# Antibody Fv design against a PolyA polymerase family protein

The target is a PolyA polymerase family protein from Actinomycetota, possibly a single domain of it: MPDAAYDDLEARIAVLREAEELASIRPDLDGAQIMAELVMKPGPVVGETYRFLLDLRMERGPLGEKPARQALRSWWAVRGER

The starting Fv, numbered sequentially along each chain: VH: QVQLQQSGADLVRPGASVKLSCTASGFIFTSDYMHWVKQRPEQGLEWIGRIKPKSGSTKYAPKFQDKATLTADTSSNTAYLQLSSLTSEDTAVYYCGRIRLTPSWGQGTTLTVSS VL: DIVMTQSQKLMSTSVGDRVSITCKASQIVSDNLAWYQQKPGQSPKPLIYLASLRETGVPDRFTGSGSGTDFTLTINNVQSDDLADYFCLQHYSVPFTFGAGTKLELK

The predicted pose of the binder on its target:
């Protein structure tokens, strides 16, 4: 009754907090930094690259700009089916 | 926390087939390749192949093309390595893992092929 | 296939020493080079990714350097816990290939 309703509410709050945290996670480099590092223009490739850096951030936590640029260049060299 | 849990040690007879498993947790199973590697003392580490679990797409090293079959079950987050027509040369430890940029390896499965 | 050559199979050292383990690729592999540590009965442990970045929990006395074809793993102030096999792995192109390894042992 009250305990079950309270437990359900806490479960719903935990789900909302997780979704909010995921929505707030950002890569170590922003789009402008990506375009500058790879000398590219706005377009779908910037989005693909942003996704890569976001996945890396979720896996390793923050790397900082210098290691992120290194990872970006290394990934760029082999992106696709290589 | 990323974990790759491999199936237990197996003892099999020559000529048989075996299917080794690798169950993933702590990362999105469909977002990356799963690789398989063979290790023997004299031969070192040999890359067998990789599978993209989302599509089932595979690539194999040439020497394993006719020996190994990689599959994945996205509903159970499990990758499989099937080895056919077993010989003593297949006695080894087999690892599953991710290799590029976020490496993680399972604990290994010892396969012994003996009559 | 890209051949990864570790020219020294065995290196003898003393605690506190600095050792350098080399790995040469037969073709350019960019920074797509990893270093692994393996002790008897254990699975390979990732040490270095992208040729120079340390994995979580790896002491800063381990450093990776090089790019392209010539790579070095340097262990400063060697500890007894560092006695293991060390091997490189290129993940630039399939089939991925490993060095044969360098065993580090105590004098």
């Amino acid at each position: 009754m009250p305990d079950a309703a309270y437990d359900d509410l806490e479960a719903r709050i935990a789900v909302l907090r997780e979704a909010e945290e995921l929505a707030s996670i950002r890569p170590d480099l922003d789009g402008a930094q990506i375009m500058a590092e790879l000398v590219m223009k706005p377009g779908p490739v910037v989005g693909e690259t942003y996704r890569f850096l976001l996945d890396l951030r979720m896996e390793r936590g923050p790397l900082g700009e210098k290691p992120a640029r290194q990872a970006l260049r290394s990934w760029w060299a082999v992106r696709g089916e290589r | 926390q990323v974990q790759l849990q491999q199936s237990g040690a197996d003892l099999v007879r020559p000529g048989a087939s075996v299917k080794l498993s690798c169950t993933a947790s702590g990362f999105i199973f469909t977002s990356d390749y799963m690789h398989w590697v063979k290790q023997r003392p004299e031969q070192g580490l040999e890359w067998i192949g990789r599978i993209k679990p989302k599509s089932g797409s595979t690539k194999y090293a040439p020497k394993f093309q006719d020996k190994a079959t990689l599959t994945a079950d996205t509903s159970s987050n499990t990758a499989y390595l099937q080895l056919s027509s077993l010989t003593s040369e297949d006695t080894a430890v087999y690892y599953c893992g991710r290799i590029r940029l976020t490496p993680s390896w399972g604990q290994g499965t010892t396969l012994t092929v003996s009559s | 296939d890209i051949v990864m050559t570790q020219s020294q199979k065995l290196m003898s050292t003393s605690v506190g020493d600095r050792v350098s383990i080399t790995c040469k690729a037969s073709q350019i592999v960019s920074d797509n080079l990893a270093w692994y540590q393996q002790k008897p009965g254990q699975s390979p442990k990732p040490l270095i990714y992208l040729a120079s970045l340390r994995e979580t929990g790896v002491p800063d006395r381990f450093t990776g350097s090089g790019s392209g074809t010539d790579f070095t793993l340097t262990i400063n102030n060697v500890q007894s816990d560092d006695l293991a096999d060390y091997f490189c792995l290129q993940h630039y192109s399939v089939p991925f290939t490993f060095g044969a390894g360098t065993k580090l042992e105590l004098k």

Nothing here was measured in a lab; the structures are predictions, and every outcome is computed from them.

## CDR-H3 and the light-chain surface

The first variant combines heavy-chain Leu101Phe and Pro103Val, in CDR-H3, with light-chain Tyr49Phe, in the framework just before CDR-L2. The template, meaning the best design so far, is the starting Fv, which the model cannot place reliably, so the old residues have no known partners. The combination is computed to be unfavorable. Its placement is also uncertain, leaving no contacts to explain why.

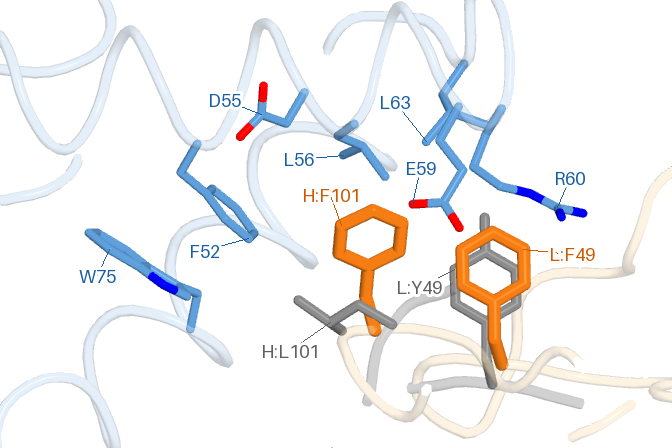
Heavy-chain Leu101Phe and light-chain Tyr49Phe with target Phe52, Leu56, Arg60 and Trp75; in close-ups, old side chains are gray, new ones orange and target residues blue. In every panel, a dashed line is a polar contact in that particular model; the text follows the consensus of the predictions, so the two can differ.

Light-chain Asp31Tyr, Tyr49Leu and Leu50Asn alter CDR-L1, the framework and CDR-L2, again at positions without established contacts. Together they are computed to be unfavorable. No dependable binding mode emerges, and no single edit can be blamed.

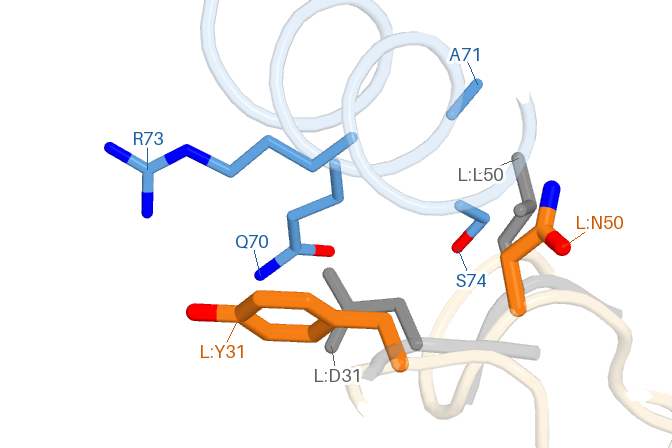
Light-chain Leu50Asn and Asp31Tyr with target Gln70, Ala71, Arg73 and Ser74, the old binder laid onto the new pose.

Light-chain Tyr49Glu replaces the aromatic framework residue, whose partners are unknown, with an acid. This edit is computed to be unfavorable. The complex remains unresolved, but the result suggests that negative charge is a poor substitute for a ring here.

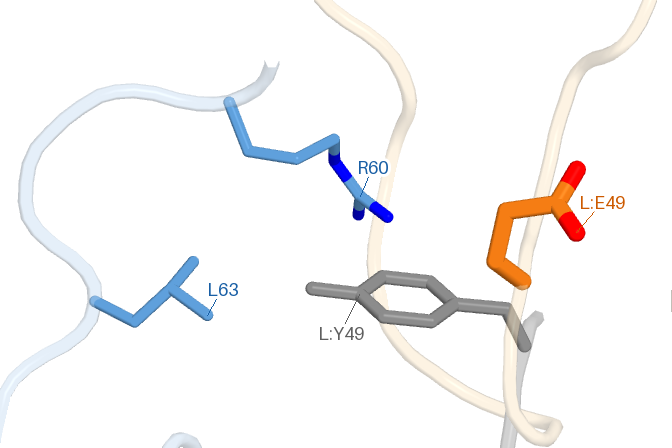
Light-chain Tyr49Glu with target Arg60 and Leu63.

Heavy-chain Arg100Glu reverses the charge of a CDR-H3 residue that has no assignable contact. The effect is computed to be neutral, and the template stays. The glutamate forms a salt bridge with the target's C-terminal Arg82, but that pairing is apparently not enough to improve the interface.

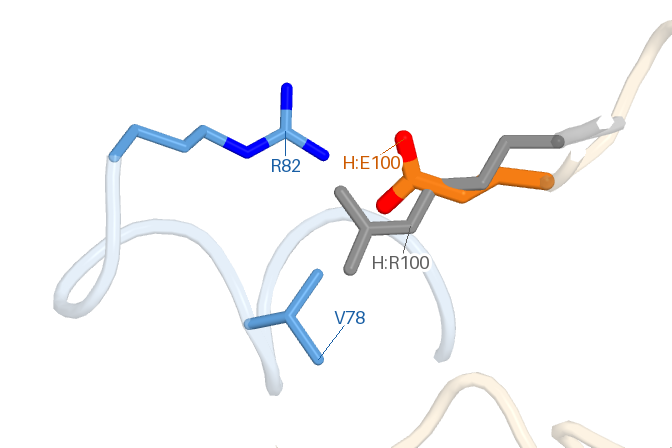
Heavy-chain Arg100Glu with target Val78 and Arg82.

Heavy-chain Leu101Pro comes with light-chain Tyr92His and Val94Arg in CDR-L3; none of the old residues has a known partner. This variant, too, is computed to be neutral and is not kept. Since neither it nor the template docks convincingly, the tie says little about what these positions tolerate.

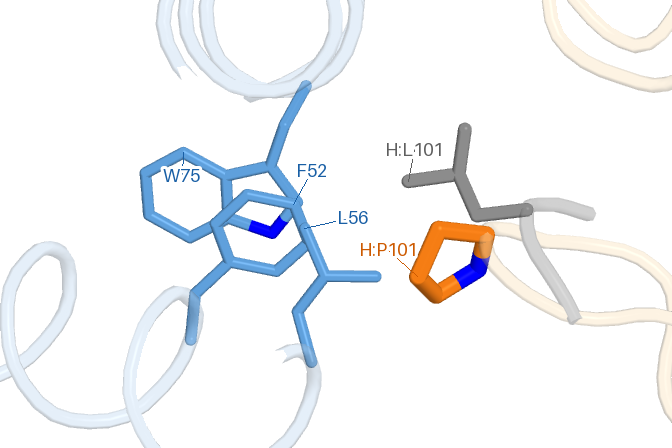
Heavy-chain Leu101Pro with target Phe52, Leu56 and Trp75.

## Around CDR-L1 and CDR-L2

Light-chain Tyr49Asp, Leu50Val and Tyr92Phe introduce an acid, shorten a hydrophobic side chain and remove a hydroxyl, all where contacts are undefined. The set is computed to be unfavorable. It yields no trustworthy pose, though the outcome echoes that of glutamate at light-chain position 49.

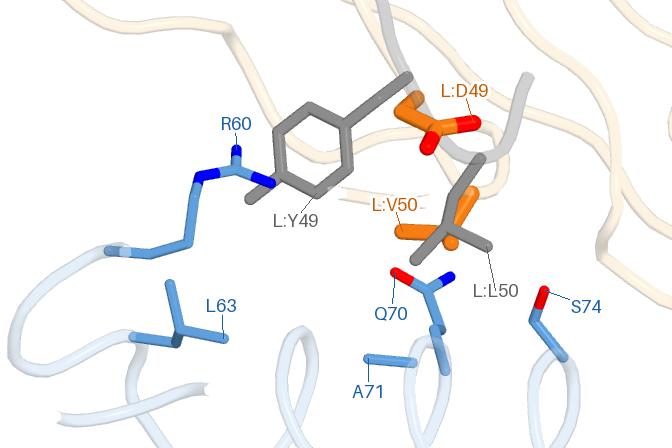
Light-chain Leu50Val and Tyr49Asp with target Arg60, Leu63, Gln70 and Ala71.

In CDR-L1, light-chain Asp31Lys turns an acid with no identified partner into a base. The reversal is computed to be unfavorable. The aspartate's charge or compact size may matter, but the docking is too uncertain to tell.

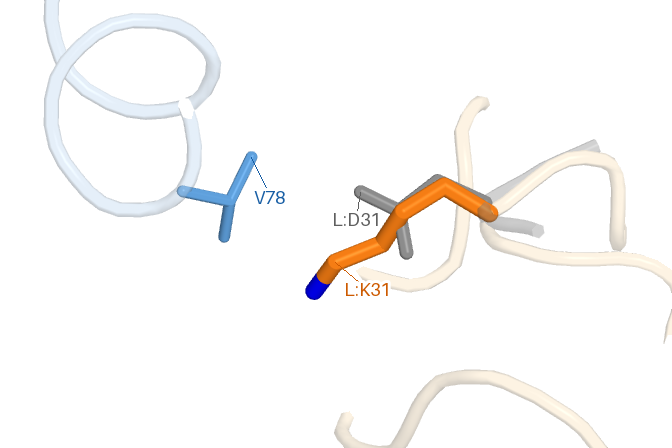
Light-chain Asp31Lys with target Val78, the old binder laid onto the new pose.

Light-chain Glu55Gln removes a charge from CDR-L2 while keeping nearly the same shape. The glutamate's contacts are unknown in this template. The edit is computed to be unfavorable. No reliable contacts appear, but so conservative a swap points to the negative charge as the useful feature.

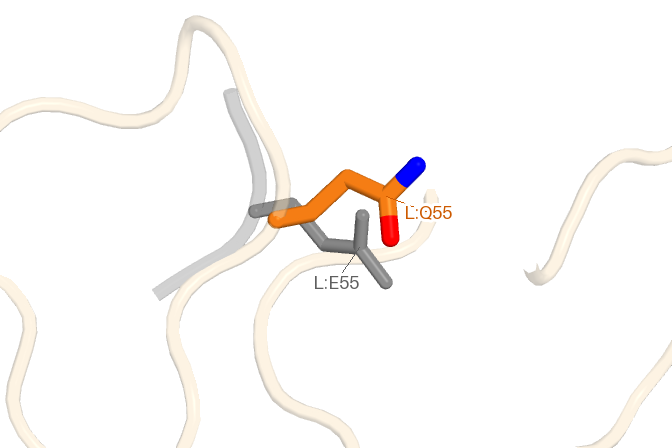
Light-chain Glu55Gln, the old binder laid onto the new pose, with no target residue close enough to draw.

Light-chain Tyr49Leu, Leu50Gln and Tyr92Thr remove two rings and make position 50 polar, again without known contacts to compare against. This variant is computed to be unfavorable. Its position on the target is doubtful, so the cause stays open.

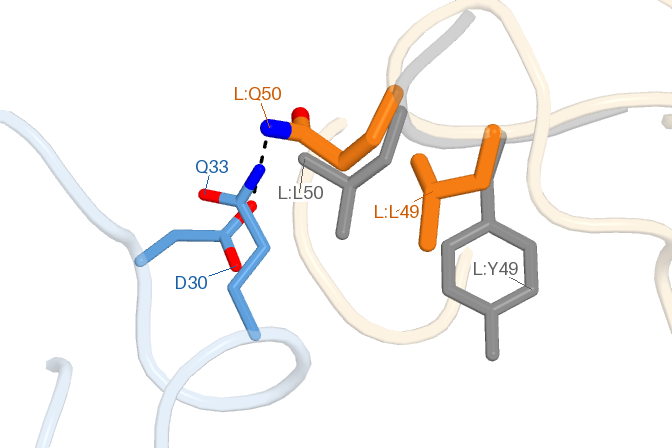
Light-chain Leu50Gln and Tyr49Leu with target Asp30 and Gln33, the old binder laid onto the new pose.

Light-chain Tyr49Trp enlarges the framework aromatic, whose partners are still undefined. The edit is computed to be favorable, and this variant becomes the template. The model now places the Fv, with the tryptophan lying against the target's Leu56, Arg60 and Leu63. A broad indole can cover both leucines and the long arginine side chain, which probably explains why it does better than tyrosine, and fits the poor showing of the variants carrying Phe, Leu, Glu or Asp here.

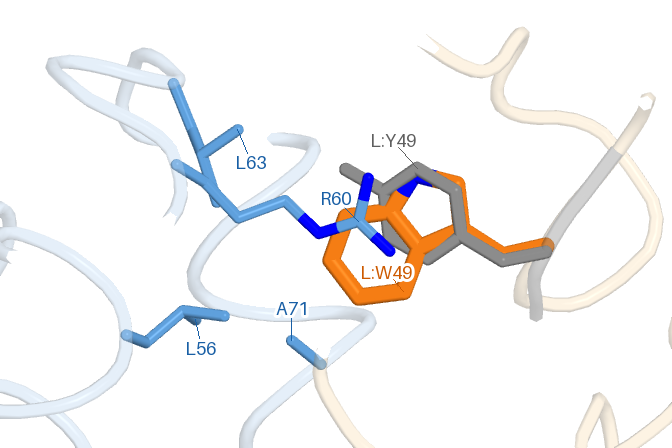
Light-chain Tyr49Trp with target Leu56, Arg60, Leu63 and Ala71.

## The heavy-chain loops and CDR-L3

Heavy-chain Ser31Arg and Tyr33Phe, in CDR-H1, accompany heavy-chain Leu101Tyr. In the template, Ser31 has no consistent partner, Tyr33 hydrogen-bonds to the backbone of target Arg82, and Leu101 uses its own backbone to hydrogen-bond to target Arg60. The combination is computed to be strongly favorable, and all three edits carry forward.

Heavy-chain Tyr101 keeps the backbone bond, nestles against the target's Phe52, Ser74 and Trp75, and hydrogen-bonds to Ser74 and to the backbones of Ser74 and Trp75. Heavy-chain Arg31 forms a salt bridge with target Asp55, although it sits near the like-charged target Arg51, while heavy-chain Phe33 only grazes target Arg82. Elsewhere, heavy-chain Arg50 gains a salt bridge with target Glu81, heavy-chain Thr102 loses its hydrogen bond to target Glu59 and its packing on Arg60, and light-chain Asn32 loses a bond to the backbone of target Ser74. The tyrosine's mix of aromatic packing and hydrogen bonding is a plausible source of the gain, but this variant cannot separate the edits.

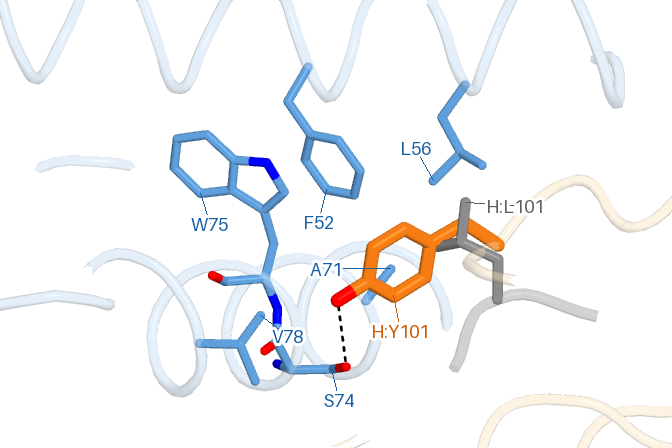
Heavy-chain Leu101Tyr with target Phe52, Leu56, Ser74 and Trp75.

Light-chain Asn32Asp, Tyr92Val and Val94Leu are made together. Beforehand, Asn32 hydrogen-bonds to target Ser74, Tyr92 rests on target Val78, and Val94 only brushes target Glu81. The variant is computed to be favorable and becomes the template.

Light-chain Asp32 retains the bond to target Ser74, and light-chain Val92 makes only slight contact with target Val78 and Glu81. Light-chain Leu94 packs against Glu81, as does its neighbor Ser93, and also bonds to it through its own backbone. Heavy-chain Arg50 and Arg100 give up salt bridges with Glu81, while heavy-chain Arg100 and Lys59 gain hydrogen bonds to the backbones of target Glu81 and Arg82, respectively. Heavy-chain Tyr101 loses its bond to the backbone of target Ser74. The target's tail may simply fit better this way, though no one edit can take the credit.

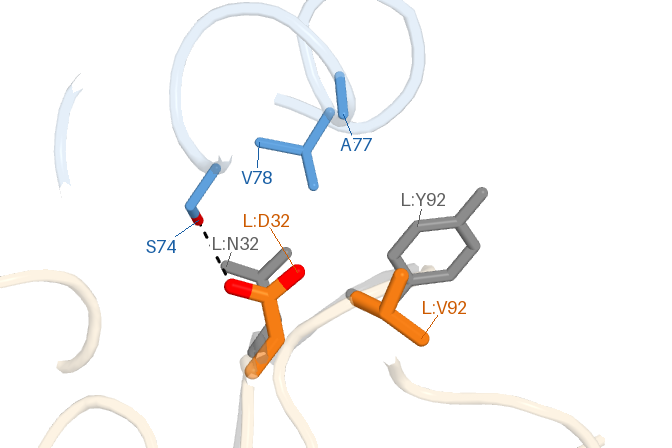
Light-chain Asn32Asp and Tyr92Val with target Ser74, Ala77 and Val78.

## CDR-H3 and the flanking contacts

Heavy-chain Phe33His, Thr102Pro and Pro103Lys change residues that, respectively, lean on target Arg82, lean on target Glu59 and lightly touch target Arg60. This set is computed to be strongly unfavorable. The model can no longer settle on a pose. Moving the proline could reshape CDR-H3 right beside Tyr101, and the lysine brings positive charge near target Arg60, but the histidine may contribute as well.

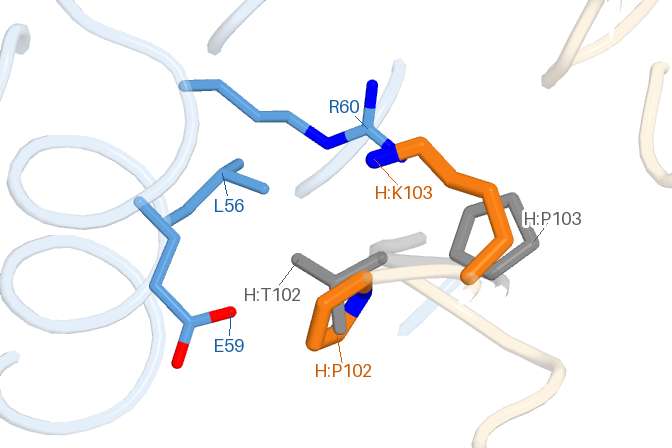
Heavy-chain Thr102Pro and Pro103Lys with target Leu56, Glu59 and Arg60.

Heavy-chain Tyr101Thr replaces the residue that packs against the target's Phe52, Ser74 and Trp75 and hydrogen-bonds to Arg60, Ser74 and Trp75. On its own, the edit is computed to be strongly unfavorable. The defined binding mode disappears. Threonine has a hydroxyl but neither the ring nor the reach of tyrosine, which suggests that the tyrosine anchors this interface.

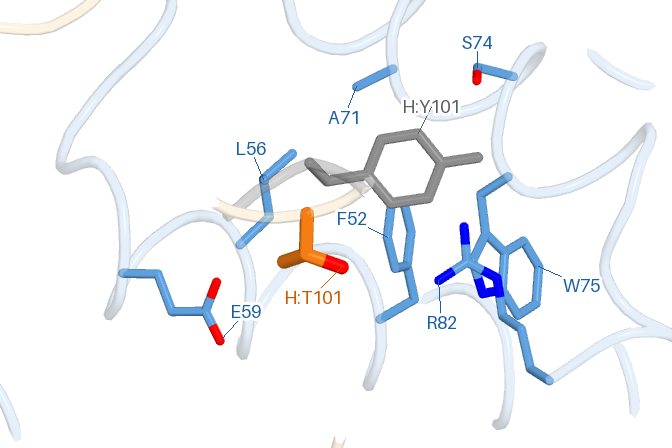
Heavy-chain Tyr101Thr with target Phe52, Leu56, Ser74 and Trp75.

Heavy-chain Phe33Tyr, light-chain Asp32Asn and light-chain Trp49Tyr restore starting residues. In the template, these positions contact the target's Arg82, its Ser74 and its Leu56, Arg60 and Leu63 patch, respectively. The reversion is computed to be unfavorable. Heavy-chain Tyr33 and light-chain Asn32 keep their contacts, but light-chain Tyr49 reaches only Arg60. Heavy-chain Lys59 and light-chain Ser93 lose their hold on the target's tail, while heavy-chain Tyr101 regains its bond to the Ser74 backbone. Uncovering the leucines is a likely cost, consistent with the earlier single edit to tryptophan.

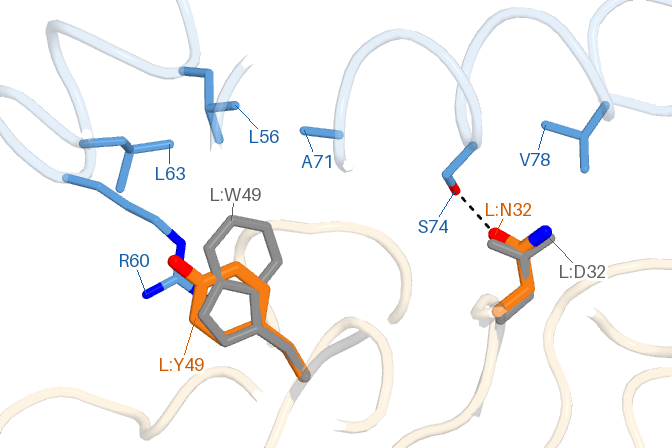
Light-chain Trp49Tyr and Asp32Asn with target Leu56, Arg60, Leu63 and Ser74.

Heavy-chain Arg100Asp and Tyr101Phe come with light-chain Trp49Tyr. Heavy-chain Arg100 lies against target Val78 and bonds to the Glu81 backbone, while the two aromatics occupy their patches around target Trp75 and Leu56. The result is computed to be strongly unfavorable. No credible pose remains. The variant removes the arginine's reach, the tyrosine's hydroxyl and the indole's breadth at once, so the loss cannot be pinned on any one of them.

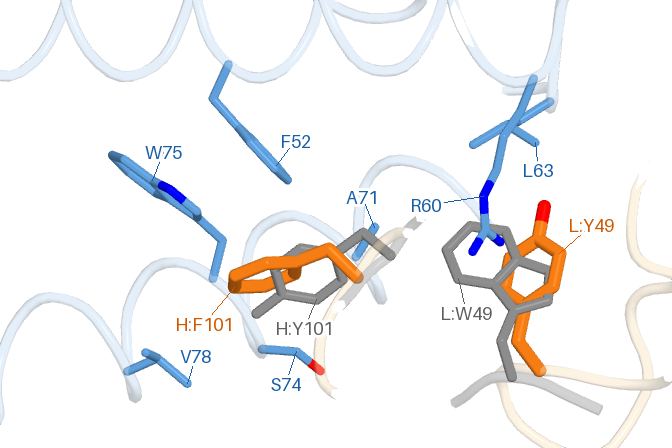
Heavy-chain Tyr101Phe and light-chain Trp49Tyr with target Phe52, Arg60, Leu63, Ser74 and Trp75.

Heavy-chain Phe33Leu swaps the ring resting on target Arg82 for an aliphatic side chain. The change is computed to be neutral, so the template keeps phenylalanine. Leucine makes the same packing contact, although heavy-chain Lys59 loses its bond to the Arg82 backbone. Nonpolar bulk seems sufficient here, with no need for a ring.

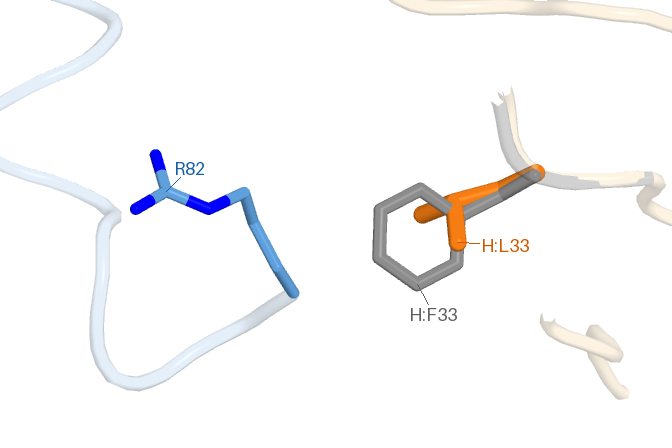
Heavy-chain Phe33Leu with target Arg82.

Heavy-chain Arg50Phe, in CDR-H2, joins light-chain Asp32Thr and Leu50Asn. Heavy-chain Arg50 hydrogen-bonds to the backbone of target Arg82, and light-chain Asp32 to target Ser74. Light-chain Leu50 sits against target Gln70 and Ala71, with a bond from its backbone to Gln70. Together the edits are computed to be strongly unfavorable. The Fv is no longer placed with confidence. Phenylalanine cannot supply the arginine's hydrogen bond, and asparagine probably suits the alanine surface less well than leucine, but the individual costs are unknown.

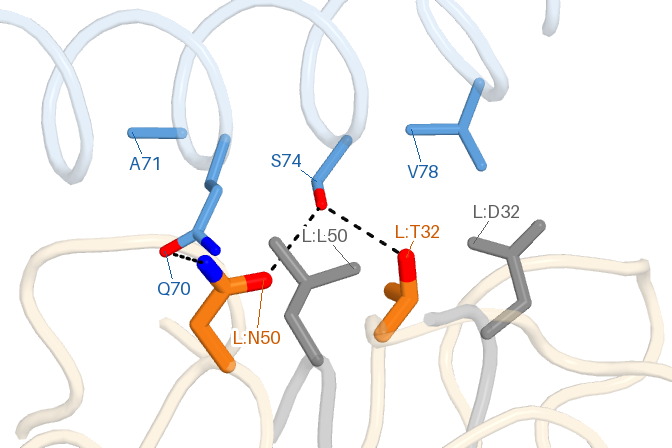
Light-chain Leu50Asn and Asp32Thr with target Gln70, Ala71, Ser74 and Val78.

## The interface as a whole

The best design carries heavy-chain Ser31Arg, Tyr33Phe and Leu101Tyr with light-chain Asn32Asp, Tyr49Trp, Tyr92Val and Val94Leu. It is computed to be far more favorable than the start, although confidence in its predicted interface is only moderate.

Its sequence is: VH: QVQLQQSGADLVRPGASVKLSCTASGFIFTRDFMHWVKQRPEQGLEWIGRIKPKSGSTKYAPKFQDKATLTADTSSNTAYLQLSSLTSEDTAVYYCGRIRYTPSWGQGTTLTVSS VL: DIVMTQSQKLMSTSVGDRVSITCKASQIVSDDLAWYQQKPGQSPKPLIWLASLRETGVPDRFTGSGSGTDFTLTINNVQSDDLADYFCLQHVSLPFTFGAGTKLELK

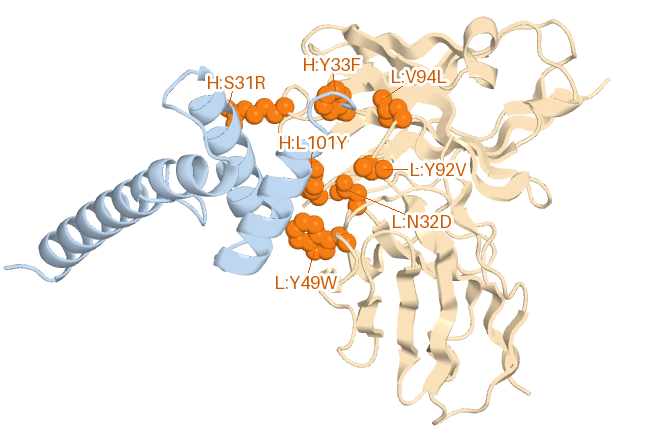
The whole final complex, with the target pale blue, the binder pale orange and side chains that differ from the start as orange spheres.

The predictions favor two large aromatics, each supported by a single-edit comparison: tyrosine at heavy-chain 101, packing and hydrogen-bonding among the target's Phe52, Ser74 and Trp75, and tryptophan at light-chain 49, spanning the target's Leu56, Arg60 and Leu63.

Around them, the modelled interface pairs complementary charges: heavy-chain Arg31 with target Asp55, heavy-chain Arg98 with target Glu59, and light-chain Glu55 with target Arg60. Light-chain Asp31 and Asp32 hydrogen-bond to target Gln70 and Ser74, while light-chain Leu50 and Leu53 cover target Ala71 and Pro67. The target's tail, at Glu81 and Arg82, takes backbone hydrogen bonds from heavy-chain Arg50, Lys59 and Arg100, and packing from light-chain Ser93 and Leu94 and from Phe or Leu at heavy-chain 33. Most of these supporting contacts are not tested individually.

The predictions argue against shrinking either aromatic, putting an acid at light-chain 49, or giving up the acids at light-chain 31 and 55. On weaker evidence from combined edits, they also discourage polar residues at light-chain 50 and moving the proline in CDR-H3.